The target was a DUF982 domain-containing protein from Bradyrhizobium.

Target sequence: MGWSAPFDTPIALPGRRELVTLRDAGAYIAALPTATQHRTEWQAAAEALLLVAEGGGDPMLARIGMMRALNAGKPAPVAEPRRKRARTYRLIR

Starting antibody Fv, numbered sequentially along each chain: VH: EVQLVQSGAEVKKPGASVKVSCKASGYSIRNHGTHWVRQAPGQGLEWIGGIFLLYEETKYRQKFQGRVTMTADTSTSTVYMELSSLRSEDTAVYYCARERLFALDVDEDDLLRVWGQGTLVTVSS VL: DVQVTQSPSSLSASVGDRVTITCRSSQSIDAEDGTNLISWYLHKPGKAPQLLIYEHSERASGVPDRFSGSGSGTDFTLTISSLQPEDFATYYCMQRTEYSLTFGQGTKVEIK

All structures and mutational effects below were predicted computationally rather than measured.

## Step 1: VH 55

With VH Y55→F in CDR-H2, predicted affinity rose sharply, and the mutation was kept. Phenylalanine gave up the tyrosine's hydrogen bond to the backbone of target G26 but still lay against W3, R23 and G26. Elsewhere, VH L54 gained contact with target L50, and VL D33 with target Y28. The ring may have settled better without a hydroxyl to accommodate.

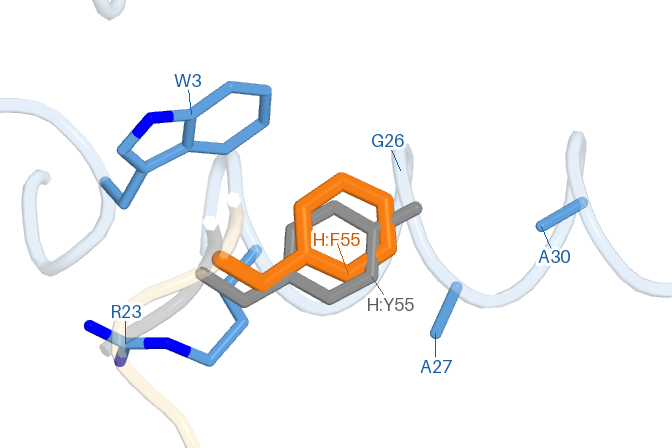
VH Y55→F, with the old side chain in gray, the new one in orange, and target W3, R23, G26, A27 and A30 in blue. Dashes in these pictures mark polar contacts in a single prediction; a bond that most other predictions lack is treated as absent in the text.

## Step 2: VH 55, 101, 105; VL 99

Combining VH F55→N, L101→D and D105→Y with VL Y99→F made the modelled interaction much weaker than in the best design so far. The variant could not be placed reliably on the target. Removing the VH 55 ring from target W3, R23 and G26 was one plausible cost, inseparable from the other mutations.

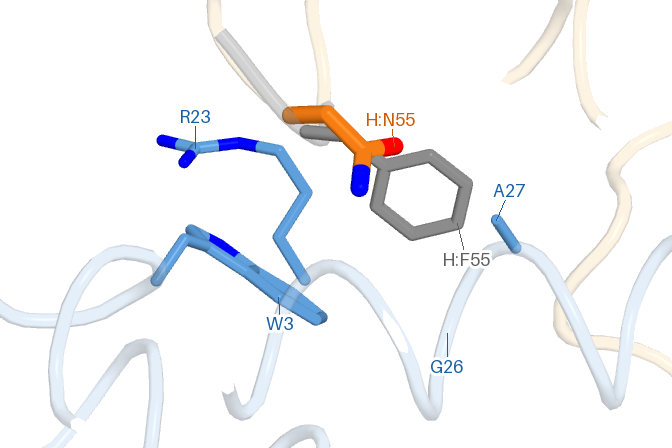
VH F55→N, overlaid on the earlier pose, with target W3, R23, G26 and A27.

## Step 3: VH 102, 105; VL 35, 96

After VH F102→R and D105→S with VL T35→A and R96→I, predicted affinity fell steeply, and the binding geometry was uncertain. VH F102 had covered a nonpolar patch of target G26, I29, A30 and L50, probably a poor setting for charged arginine. VL T35 had also rested against target Y28, A31 and L32, where alanine would offer less surface.

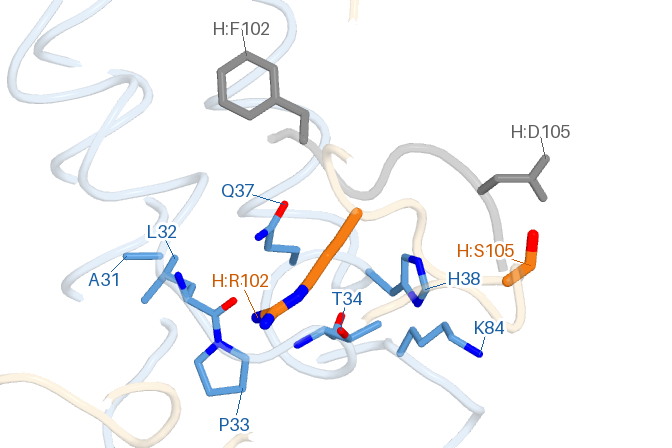
VH F102→R and D105→S, overlaid on the earlier pose, with target residues including P33, T34, Q37 and H38.

## Step 4: VH 55, 57; VL 36, 99

VH F55→L and E57→R, together with VL N36→S and Y99→R, greatly weakened the modelled interaction. The binder shifted, and leucine at VH 55 met target A27 in place of the ring's packing partners. The charge reversal at VH 57 removed a salt bridge to target R23, and the bridge from VL D33 to target R17 also disappeared.

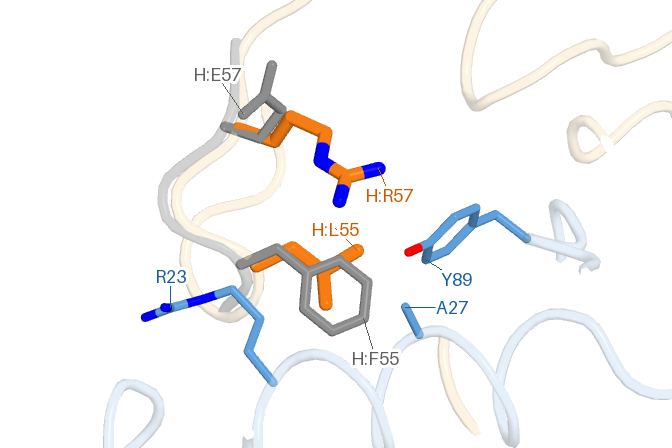
VH F55→L and E57→R near target R23, A27 and Y89, with the earlier binder overlaid on the new pose.

## Step 5: VH 101, 109; VL 33, 99

The combination of VH L101→V and D109→L with VL D33→Y and Y99→Q lowered predicted affinity. VL 33 traded its salt bridge with target R17 for packing against P14 and L70, while VL E98 took over the bridge. These gains apparently did not offset losses that included VL 99's contact with target A27 and VH E57's bridge to target R23.

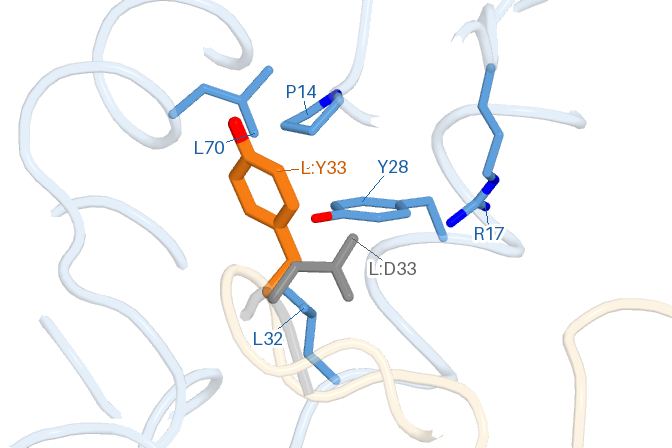
VL D33→Y among target P14, R17, Y28, L32 and L70.

## Step 6: VH 102, 106, 110; VL 34

When VH F102→L, V106→G and D110→N were introduced with VL G34→P, the modelled interaction got stronger, giving a new best design so far. VH L102 retained hydrophobic contact with target I29, A30 and L50, and VH N110 added a hydrogen bond to target T34. VL P34 nestled against target L32 and P33, whereas glycine had only grazed the surface. Proline may also have stiffened CDR-L1, but no mutation was tested alone.

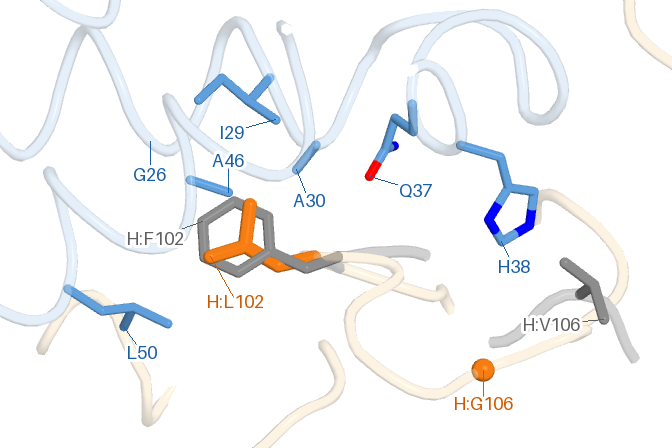
VH F102→L and V106→G with target residues including I29, A30, H38 and L50.

## Step 7: VH 100, 103, 113; VL 37

With VH R100→K, A103→D and R113→K plus VL L37→F, predicted affinity fell. VH D103 gained a hydrogen bond to target H38, but VL F37 lost the leucine's packing against target P33 and only brushed A31. Neither lysine altered the contacts at its position, leaving poor fit of the larger VL side chain as one possible cause.

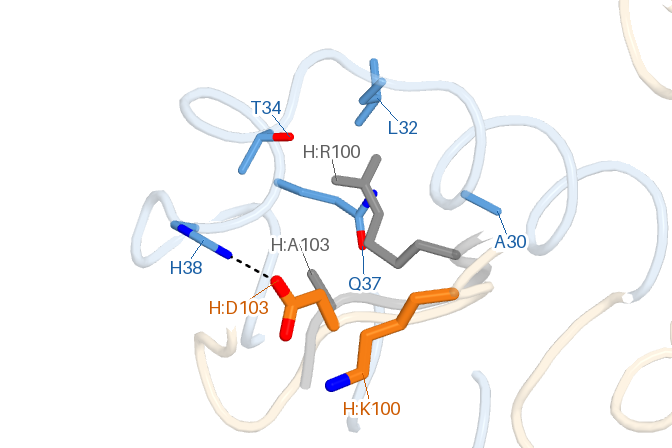
VH A103→D and R100→K beside target A30, L32, T34, Q37 and H38.

## Step 8: VH 113

On its own, VH R113→K left predicted affinity essentially unchanged and was not kept. Neither side chain contacted the target consistently, which suggested that the loss in step 7 came from the other mutations.

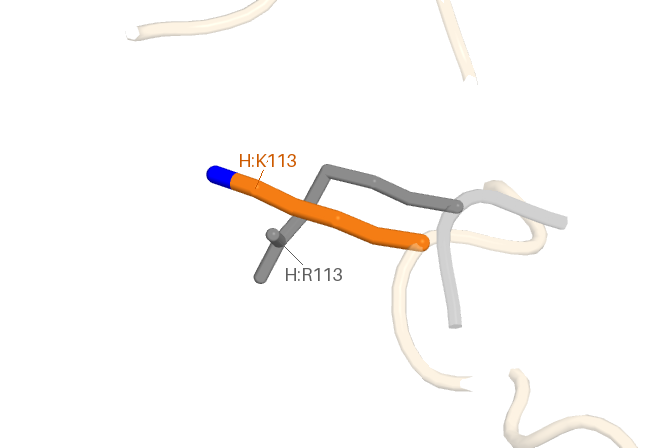
VH R113→K, with no target residue near enough to be drawn.

## Step 9: VH 54; VL 34, 55

VH L54→M with VL P34→W and E55→W produced a weaker modelled interaction. Both tryptophans maintained packing around target P33, but VL W55 lacked the glutamate's hydrogen bonds to the side chain and backbone of target T34. VH M54 kept its backbone bond to target W3 while losing the packing there. Added bulk seemed a poor substitute for these contacts.

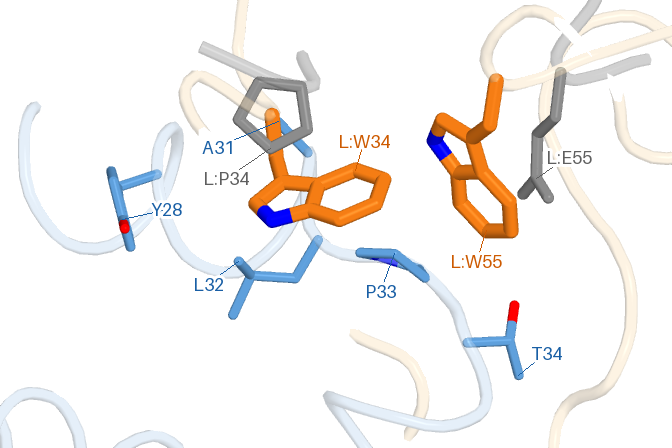
VL P34→W and E55→W with target Y28, A31, L32, P33 and T34.

## Step 10: VH 31, 102, 103; VL 32

Following VH N31→D, L102→F and A103→D with VL E32→S, predicted affinity stayed about level, and the set was not adopted. The restored phenylalanine additionally reached target G26 and A46, and VH D103 again bonded to target H38, while VH E56 lost contact with target W3. Extra contacts thus did not guarantee a better prediction.

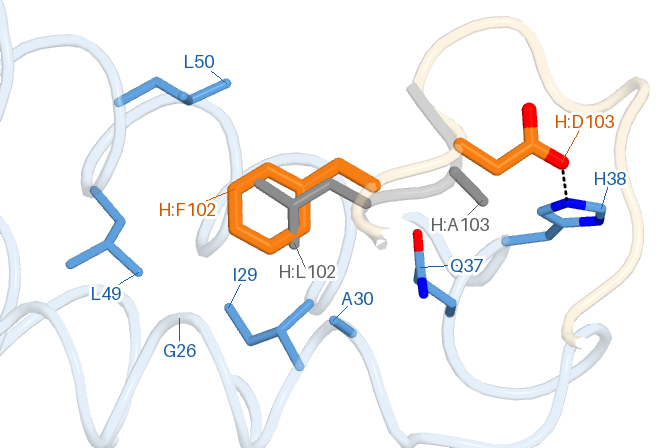
VH L102→F and A103→D with target residues including G26, I29, Q37, H38 and L50.

## Step 11: VH 102, 103; VL 32, 96

VH L102→I and A103→N, alongside VL E32→I and R96→M, caused a large fall in predicted affinity. The binder moved, VH 102 no longer reached target L50, and VL 96 came away from target A31. Isoleucine branches closer to the backbone than leucine and may have fitted the nonpolar patch less well, although its effect was not isolated.

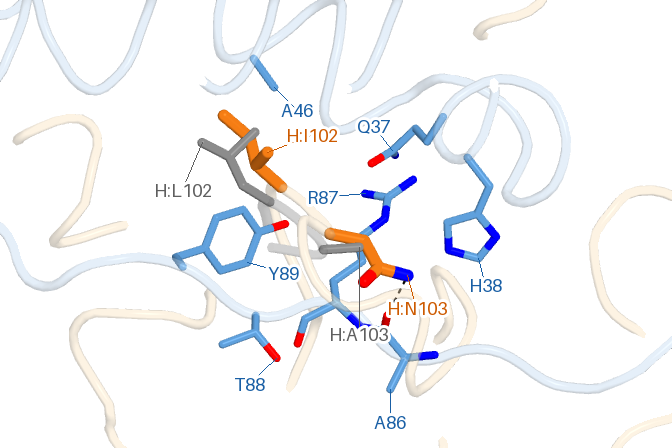
VH L102→I and A103→N near target residues including Q37, H38 and A46, with the earlier binder overlaid on the new pose.

## Step 12: VH 101; VL 34, 96

With VH L101→F plus VL P34→Y and R96→V, the modelled interaction became far weaker. No dependable arrangement of the complex emerged, so the new contacts were unknown. All the replaced residues had lain against the target stretch from A30 to P33, and reshaping them together may have spoiled a close fit.

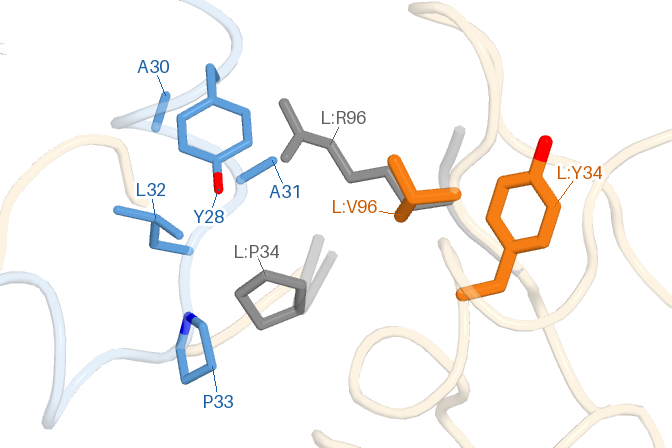
VL P34→Y and R96→V, overlaid on the earlier pose, with target Y28 and A30 to P33.

## Step 13: VH 100, 108; VL 57

VH R100→Q and E108→D with VL S57→T raised predicted affinity, and this became the best design so far. The contacts did not explain the gain. VH Q100 and VL T57 had no persistent target partner, VH D108 only skimmed target T34 and H38, and both VH E57's salt bridge to target R23 and VH L102's packing against target A30 were lost.

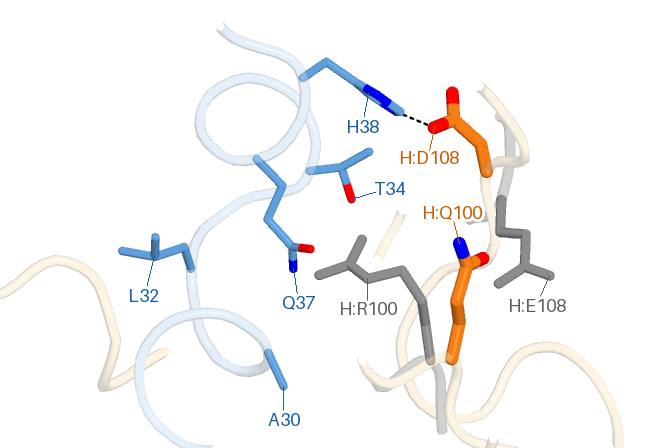
VH E108→D and R100→Q near target A30, L32, T34, Q37 and H38.

## Step 14: VH 100

The single mutation VH Q100→K weakened the modelled interaction. Neither residue engaged the target steadily, and VH L102 even regained contact with target A30. Since arginine had been removed here in step 13, positive charge at this position may have been unfavorable even without a direct contact.

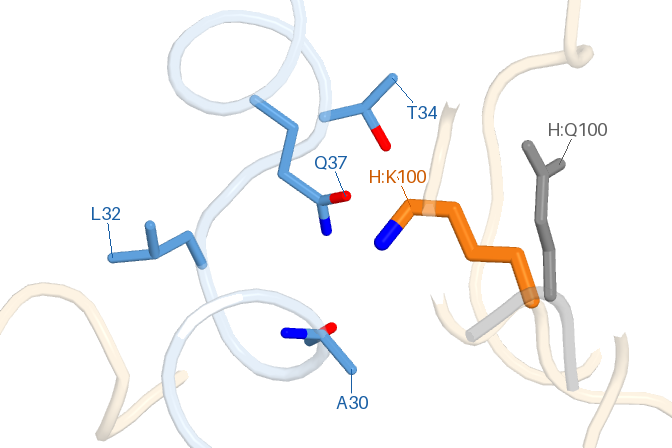
VH Q100→K with target A30, L32, T34 and Q37.

## Step 15: VH 103; VL 31, 37

On combining VH A103→D with VL A31→P and L37→F, predicted affinity fell markedly. As in step 7, the aspartate bonded to target H38 while VL 37 lost its hold on target P33. VL P31 made no lasting target contact but could have distorted CDR-L1. The aspartate's presence in the neutral step 10 pointed tentatively to the VL mutations.

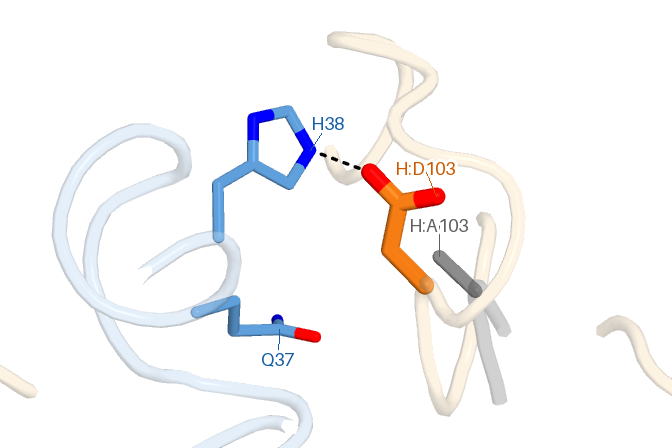
VH A103→D beside target Q37 and H38.

## Step 16: VL 35

VL T35→Y alone made the modelled interaction weaker. Tyrosine preserved the packing against target Y28 and A31, but merely leaned on target R17, with which threonine had formed a hydrogen bond. The shorter side chain probably placed its hydroxyl better.

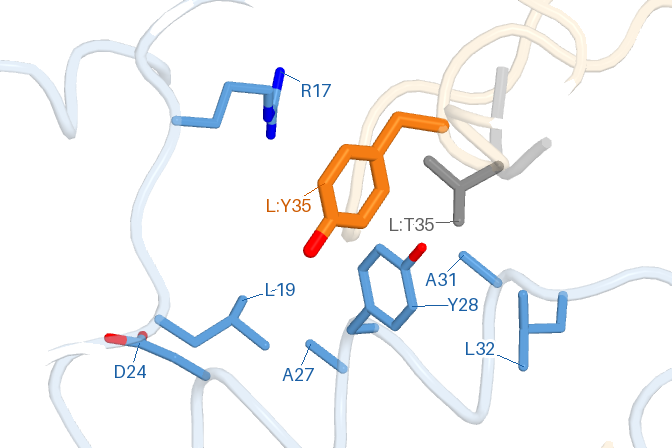
VL T35→Y with target residues including R17, Y28 and A31.

## Final design and target preferences

The best design overall came from step 13, with predicted affinity far above that of the start. It carried VH Y55→F, R100→Q, F102→L, V106→G, E108→D and D110→N, plus VL G34→P and S57→T.

Final sequence: VH: EVQLVQSGAEVKKPGASVKVSCKASGYSIRNHGTHWVRQAPGQGLEWIGGIFLLFEETKYRQKFQGRVTMTADTSTSTVYMELSSLRSEDTAVYYCAREQLLALDGDDDNLLRVWGQGTLVTVSS VL: DVQVTQSPSSLSASVGDRVTITCRSSQSIDAEDPTNLISWYLHKPGKAPQLLIYEHTERASGVPDRFSGSGSGTDFTLTISSLQPEDFATYYCMQRTEYSLTFGQGTKVEIK

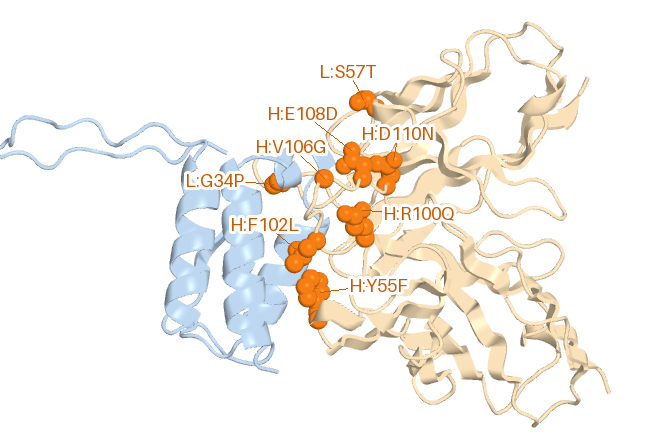
The final complex, with the target in pale blue, the binder in pale orange, and side chains differing from the start as orange spheres.

The predictions favored nonpolar coverage of the target's R23 to A31 helical surface and nearby W3. The clearest preference was phenylalanine over tyrosine at VH 55, with VH L54 alongside it on target W3. Leucine or phenylalanine suited VH 102 near target I29, while VH L101, VL Y99 and VL R96 covered target A30, A27 and A31, respectively. Proline at VL 34 and leucine at VL 37 fitted against target P33.

The favored designs also retained polar anchors: an acidic VL D33 and a short, hydroxyl-bearing VL T35 at target R17, the VL E55 carboxylate at target T34, and the VH 103 backbone at target Q37 and Q43. Neutral glutamine was preferred at VH 100.

Single mutations argued against lysine at VH 100 and tyrosine at VL 35. Less certainly, because they came in combinations, the predictions disfavored losing the VH 55 ring, placing arginine or isoleucine at VH 102, replacing VL R96 or Y99, and putting bulky aromatics at VL 34, 37 or 55.